# Reshaping a nanobody interface with a PqqD family chaperone

A tryptophan lay at the heart of the binding site, on a strand flanked by helices and loops. It belonged to the target, a PqqD family chaperone of lasso peptide biosynthesis from Actinomycetes.

Target sequence: MTVTLCRDVTACDTEDGMVLLDIRRGRYWQLNTTGALILRALLRGVDHPRLAGQLAGTRPVTAEQAARDIRDLLDRLTRARLVEERTAA

Starting nanobody (VHH): QVQLVESGGGMVQPGGSLRLSCAASGFTVSSYDMSWVRRAPGKGPEWVSTIKSSDGRTYYADSVKGRFTISRDNAKNTLYLQMNSLKPEDTALYYCARNVEVSKFMSEFAHWGQGTQVTVSS

Predicted complex (target, then binder):
Amino acid sequence: MTVTLCRDVTACDTEDGMVLLDIRRGRYWQLNTTGALILRALLRGVDHPRLAGQLAGTRPVTAEQAARDIRDLLDRLTRARLVEERTAA
Amino acid sequence: QVQLVESGGGMVQPGGSLRLSCAASGFTVSSYDMSWVRRAPGKGPEWVSTIKSSDGRTYYADSVKGRFTISRDNAKNTLYLQMNSLKPEDTALYYCARNVEVSKFMSEFAHWGQGTQVTVSS
């Protein structure tokens, strides 16, 4: 499973997380520290169960809740047309 | 009706200072995370600074840290950006924006002013 930024969307690191800029639509979004960490890992192709385990190891959440959080953020980003998800061929 | 009006821009020499203002109406500035974003000629928008509604903590892009200070005056319902030690690369149209939370990890810069131009010429 591969996650990429949509065309004409750029990501800018911030002290507080990340800003996503949809230049074509003129819309701008901010991810907090946790959201930015998740998106960076997804863009690098980090395995979702492994990422969930890493979050649970450093935050007061279970790996199961972390896995739901990853999916929920990915779904939100996809609906906002900021990222695309590809199934491995 | 939410309105944001930026002012205080202008032309300055490198090393100079400016203070930008963002007058807000239709909402209380202290109730929302507020941000400054800038757009340099030929470039996409760049986040500059945010002040958090919850505790007033401030955050800055690395490129402006130590030189810029975001603040608010709740009595005047106004957001400020104090810009010191200005550089040519700070030349941009500066917008204030109200952040609106859309999920646990994500917010949108939902309302913007018209922007105020800052030009730093060498």

Every structure and outcome here was computed, and none was verified in the laboratory. Residues are numbered sequentially along each chain, without an antibody numbering scheme.

In the starting model, the binder's CDR3 ran along target R27 to N32 and reached into the helices, while framework and CDR2 residues covered the adjoining surface. Each mutant was made from, and compared with, the best binder so far, called the incumbent. Substitutions were carried forward only when a mutant displaced it.

## CDR3 along the central strand

The first mutant was M106Y+S107M. Binder M106 had rested against target W29, L31, R76 and L77, and S107 had shared a backbone hydrogen bond with target Q30. Scoring placed the mutant below the incumbent in predicted affinity. No reliable pose emerged. A rigid tyrosine may have fitted poorly where methionine could flex, but the two substitutions could not be separated.

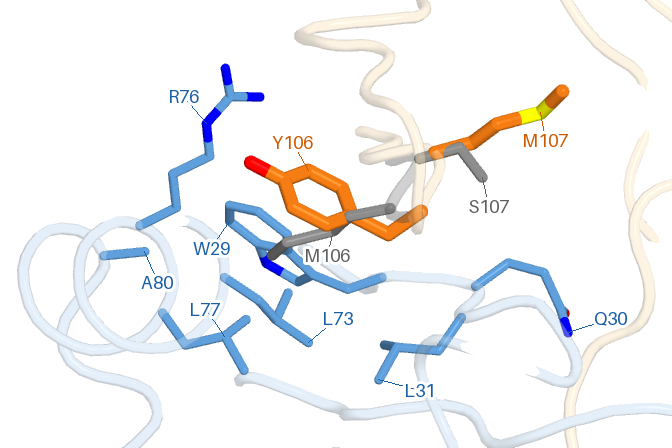
M106Y+S107M, with old side chains in gray, new ones in orange, and target residues including W29, Q30, L31, R76 and L77 in blue. These views use one predicted model apiece and draw its polar contacts as dashes; a bond that most other predictions lack is treated as absent in the text.

F105Y+S107T altered the same serine and a phenylalanine that had nestled among target N32, T34, G35, D69 and L73. If tested, this mutant was expected to finish far behind the incumbent. Its placement was uncertain. Burying a hydroxyl at 105 or branching the side chain at 107 might each have been costly.

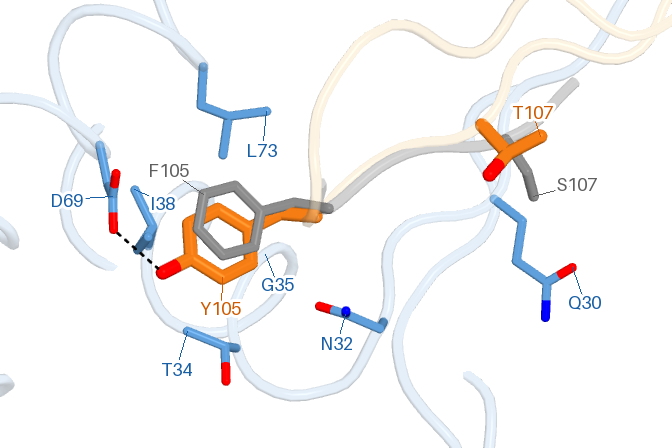
F105Y+S107T beside target Q30, N32, T34, G35 and L73.

In S54D+N99A, binder S54 had lacked any lasting contact, whereas N99 had hydrogen-bonded to target Q30. Predicted affinity was about unchanged. A99 only grazed Q30, but binder D33 gained a hydrogen bond to it, perhaps compensating.

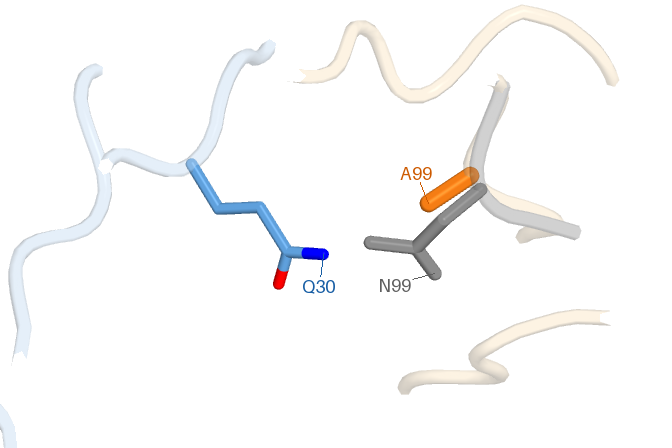
N99A beside target Q30.

E108W+F109M replaced two neighbors. Binder E108 had formed a salt bridge with target R27 and leaned on W29, while F109 had covered target V19, Y28 and Q30. The calculation put this mutant below the incumbent. W108 lay against R27 and W29, and M109 held only Y28, through packing and the existing backbone hydrogen bond. Losing the aromatic ring at 109 plausibly contributed.

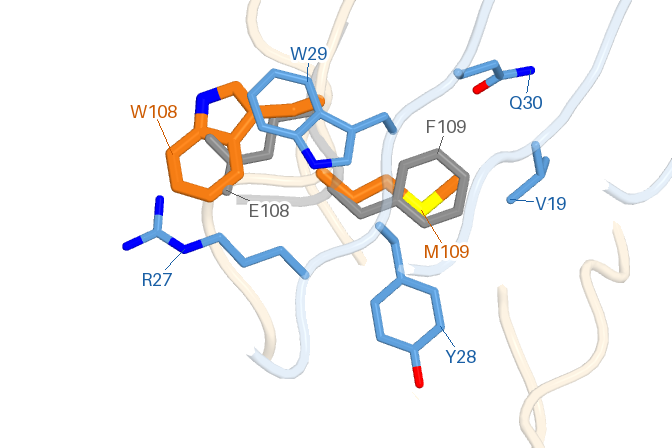
E108W+F109M with target V19 and R27 to Q30.

N99R+F109Y changed two residues that had met target Q30, the first by a hydrogen bond and the second by packing. It was expected to come out about level with the incumbent. R99 scarcely reached Q30, while Y109 hydrogen-bonded to it and kept both interactions with target Y28. Retaining a ring may have sufficed, even without contact with target V19.

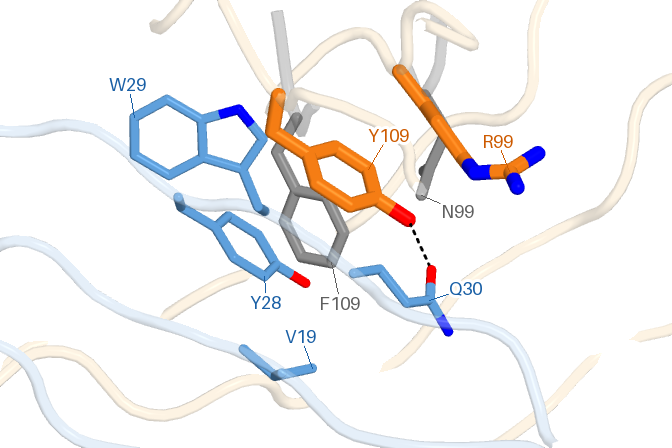
N99R+F109Y with target V19, Y28, W29 and Q30.

Y59H+E108R exchanged a CDR2 tyrosine lying on target E15 and D16 and reversed the charge facing target R27. The prediction was near parity in affinity. H59 still touched D16, and R108 rested on target W29 without the salt bridge, suggesting that this ion pair was dispensable.

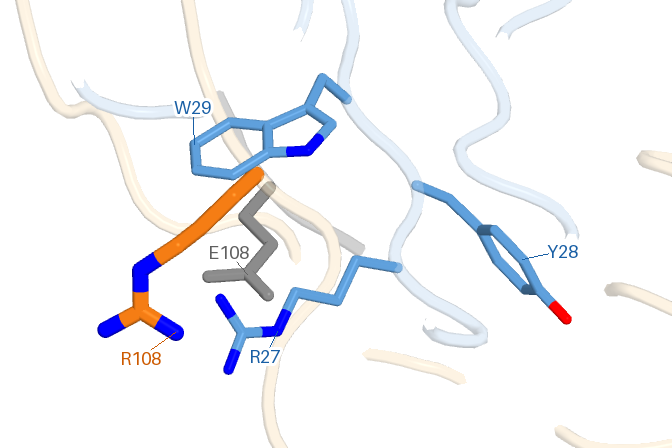
E108R beside target R27, Y28 and W29.

## The helical face and neighboring strand

In E101Q+K104P, binder E101 had no regular partner, while K104 had made a salt bridge with target D69 and a backbone hydrogen bond to N32. Scoring left the mutant roughly level with the incumbent. Q101 remained unengaged, and P104 kept only the backbone bond. This salt bridge, too, apparently added little.

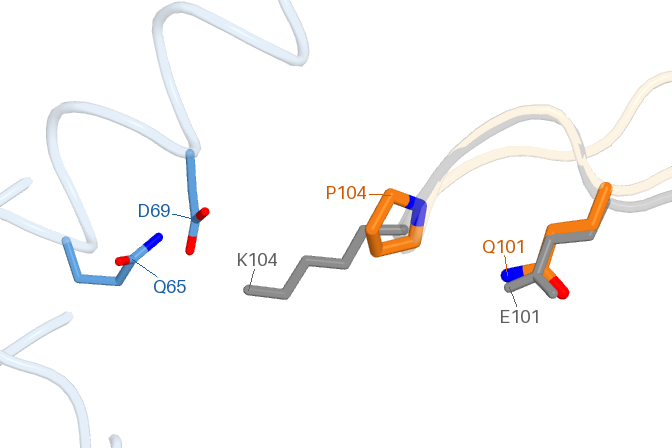
E101Q+K104P near target Q65 and D69.

N99A+F105G removed the amide bonded to target Q30 and the ring lodged against target T34, G35 and L73. The mutant was expected to trail the incumbent. It could not be placed with confidence. Since A99 had been tolerated in another pairing, suspicion fell on the glycine, which offers no side chain for packing and loosens a loop.

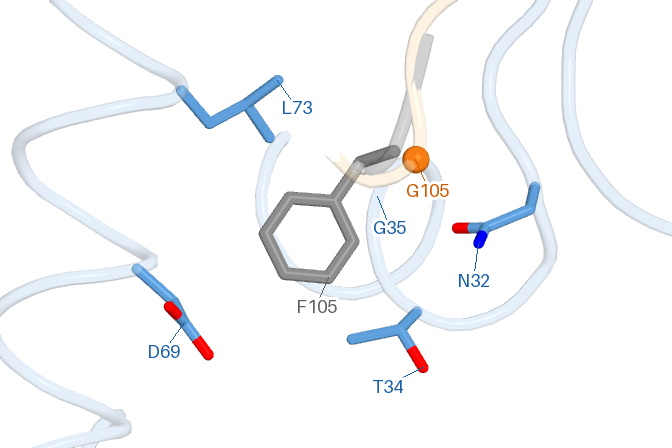
F105G among target N32, T34, G35, D69 and L73.

V102I+F105T replaced that ring again, along with a valine that had touched target W29 and made a backbone hydrogen bond to R76. Predicted affinity fell. I102 kept the bond but packed against R76 instead of W29. T105 retained the backbone bond to target N32 and contact with T34 and G35, yet lost D69 and L73, probably because it was too short to span both helices.

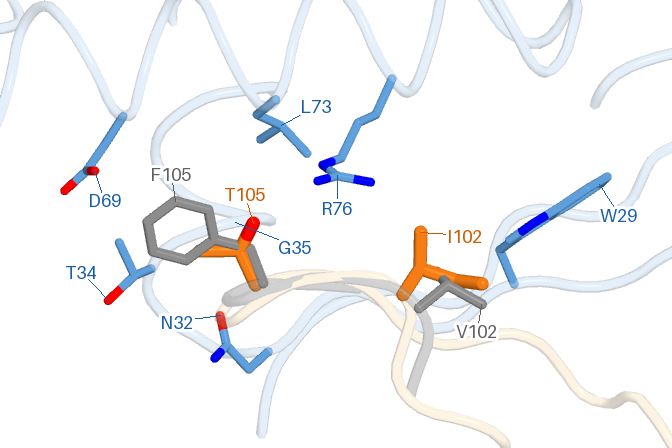
V102I+F105T with target W29, T34, G35, D69, L73 and R76.

K104P+S107Y changed the lysine paired with target D69 and the serine whose backbone met target Q30. The calculation ranked it far below the incumbent. No dependable structure was available to explain why. P104 had been tolerated once, so the tyrosine may have been awkward in a loop already stiffened by proline.

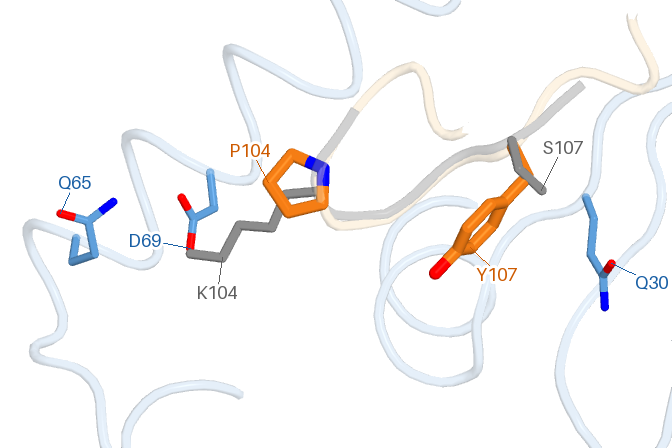
K104P+S107Y near target Q30, Q65 and D69.

E101Q+E108P substituted two glutamates, one unengaged and the other in contact with target R27 and W29. In a test, it would be expected to lag far behind the incumbent. Its pose was unresolved. Position 108 lay between two residues bonded to the target's backbone, so proline may have distorted that pairing.

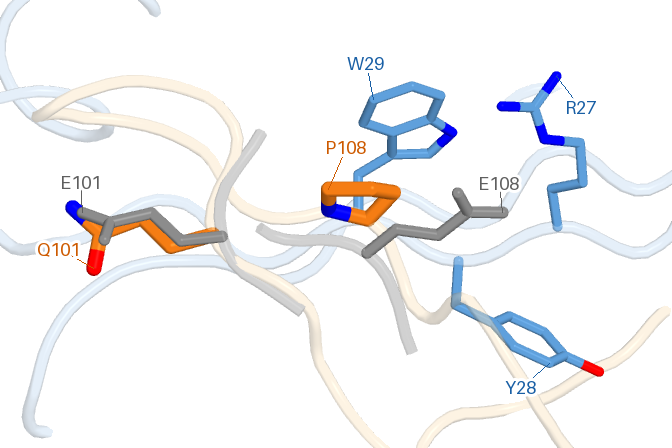
E101Q+E108P with target R27, Y28 and W29.

K52N+K104P removed a CDR2 lysine with no persistent contact and the lysine bridging to target D69. The result was a predicted loss of affinity. No trustworthy pose was found, and the earlier contacts did not explain the loss, though tolerance of P104 may have depended on its partner substitution.

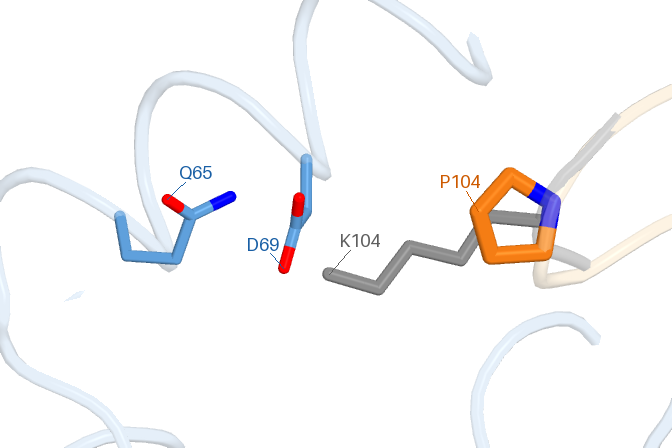
K104P near target Q65 and D69.

## Around target Q30

N99L+S107Y altered two hydrogen-bonding partners of target Q30. Scoring placed it above the incumbent, which it replaced. L99 packed against Q30, and Y107 preserved the backbone bond. Binder F109 gained contact with target W29, while K104 lost its bond to target N32. Better nonpolar packing along the strand was a possible cause, although neither substitution was examined alone.

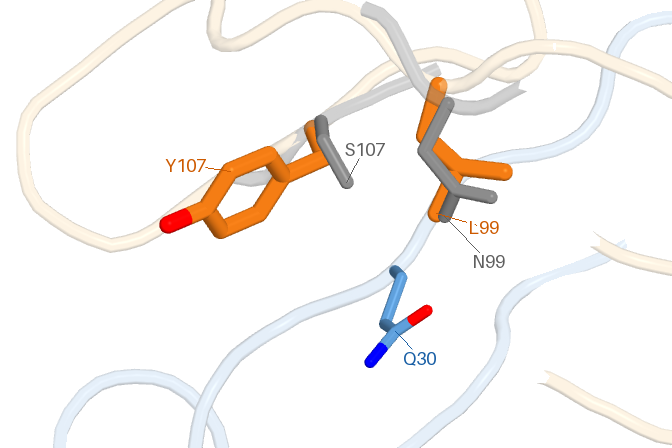
N99L+S107Y around target Q30.

On this new background, L99W+E108D enlarged the residue resting on target Q30 and shortened the one reaching target R27 and W29. It was expected to fall far behind the incumbent. No convincing pose resulted. The rigid indole might have crowded Q30, or aspartate, a poor strand former, might have unsettled the backbone pairing.

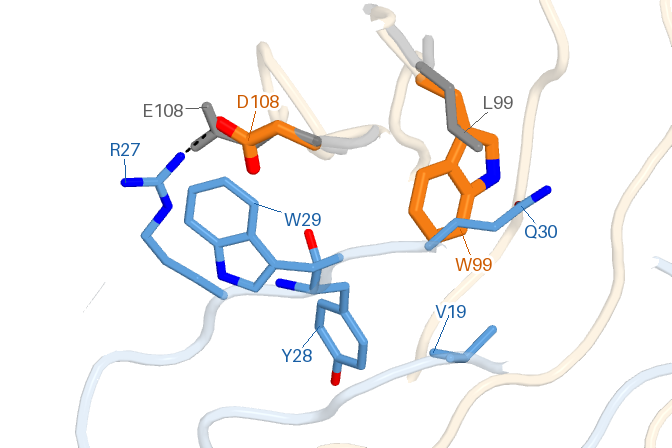
L99W+E108D with target V19 and R27 to Q30.

In T50V+F109L, binder T50 had only brushed target Q30, whereas F109 had spread across target V19, Y28, W29 and Q30. Computed affinity declined. V50 remained marginal, and L109 kept its backbone bond and its packing with Y28 and W29 but lost V19 and Q30. Like methionine earlier, leucine seemed an incomplete substitute for a flat ring.

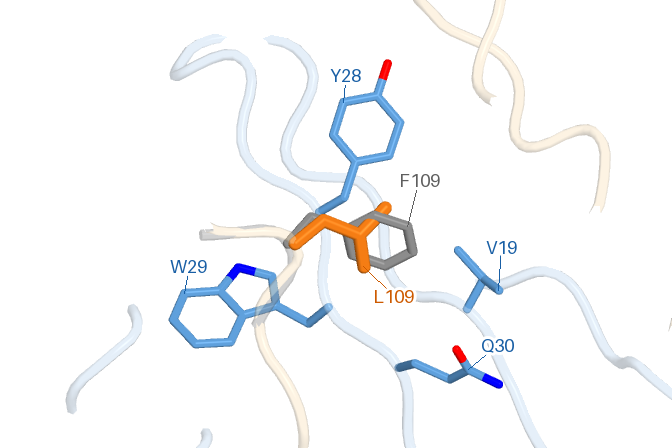
F109L beside target V19, Y28, W29 and Q30.

Y59Q+Y107S replaced the tyrosine on target E15 and D16 and restored the original serine opposite the backbone of target Q30. The calculation put it above the incumbent, and it took over, carrying L99 with it. Binder Q59 and T50 both now hydrogen-bonded to Q30, S107 kept the backbone bond, and K104 regained its bond to target N32. The richer polar network probably helped, but the share of each substitution was unknown.

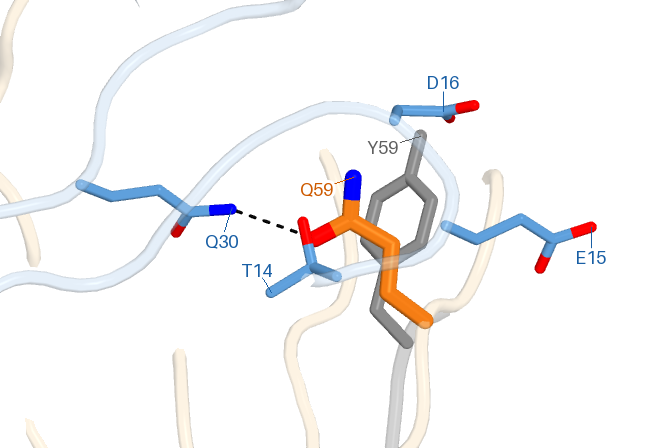
Y59Q with target T14, E15, D16 and Q30.

## The rim of the site

In R57H+S103W, binder R57 had skimmed target D16, and S103 had rested on target R76. The mutant was expected to come out behind the incumbent. H57 made no lasting contact. W103 spread over target D72, L73 and R76, and binder P45 reached target I23, but binder V102 lost its backbone bond to R76. The indole may have won its packing by shifting the loop.

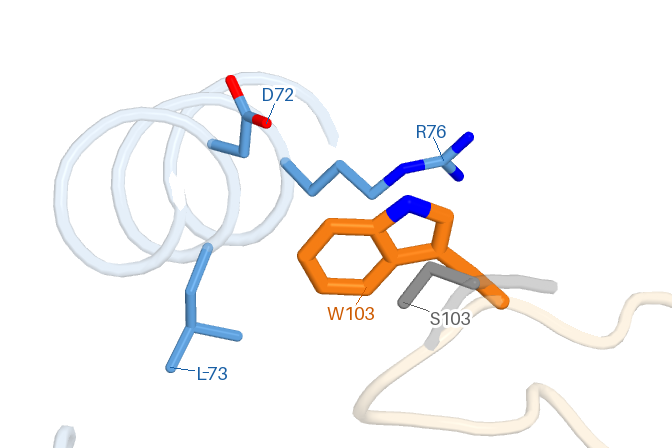
S103W against target D72, L73 and R76.

R57N+Q59E exchanged the arginine near target D16 and the glutamine bonded to target Q30. Predicted affinity dropped. N57 had no steady partner, and E59 left Q30 to bond with the backbone of D16, bringing two negative charges together. Repulsion, with the nearby positive charge also gone, was a reasonable explanation.

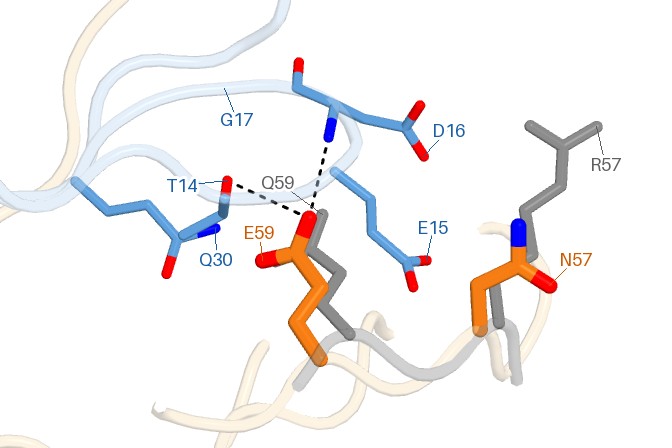
R57N+Q59E with target T14 to G17 and Q30.

## The interface as a whole

The best design overall was the one produced by Y59Q+Y107S. Because position 107 had reverted, it differed from the start only by Y59Q+N99L. It was predicted to bind far better than the starting nanobody, with moderate confidence in the modelled interface.

Final nanobody: QVQLVESGGGMVQPGGSLRLSCAASGFTVSSYDMSWVRRAPGKGPEWVSTIKSSDGRTQYADSVKGRFTISRDNAKNTLYLQMNSLKPEDTALYYCARLVEVSKFMSEFAHWGQGTQVTVSS

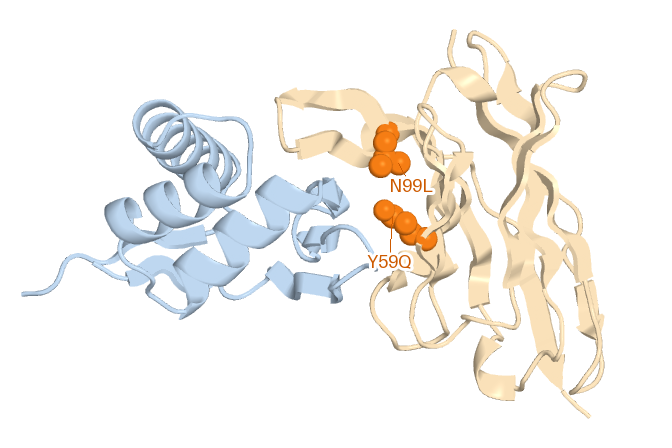
The whole final complex, with the target pale blue, the binder pale orange and the side chains that differ from the start as orange spheres.

The predictions favored a CDR3 whose backbone paired with target N32, Q30 and Y28 through binder positions 105, 107 and 109. The preferred side chains were phenylalanine at 105 to span the helices, methionine at 106 against target W29, L31 and L77, and an aromatic ring at 109. Serine sufficed at 107. Around target Q30, the favored arrangement combined leucine packing from binder position 99 with neutral hydrogen-bonding groups at 50 and 59. Binder framework residues V37, P45, W47 and W112 added packing but were never varied.

Because substitutions came in pairs, the cautions remained inferences. The predictions disfavored small residues or tyrosine at 105, aliphatic residues at 109, proline or aspartate at 108, tryptophan at 99 or 103, and an acid at 59 beside target D16. Proline at 104 was tolerated in only one pairing. The salt bridges from binder K104 and E108 could each be lost at little predicted cost, so the models appeared to favor intact backbone pairing, well-fitted rings and a well-partnered target Q30 over those ion pairs.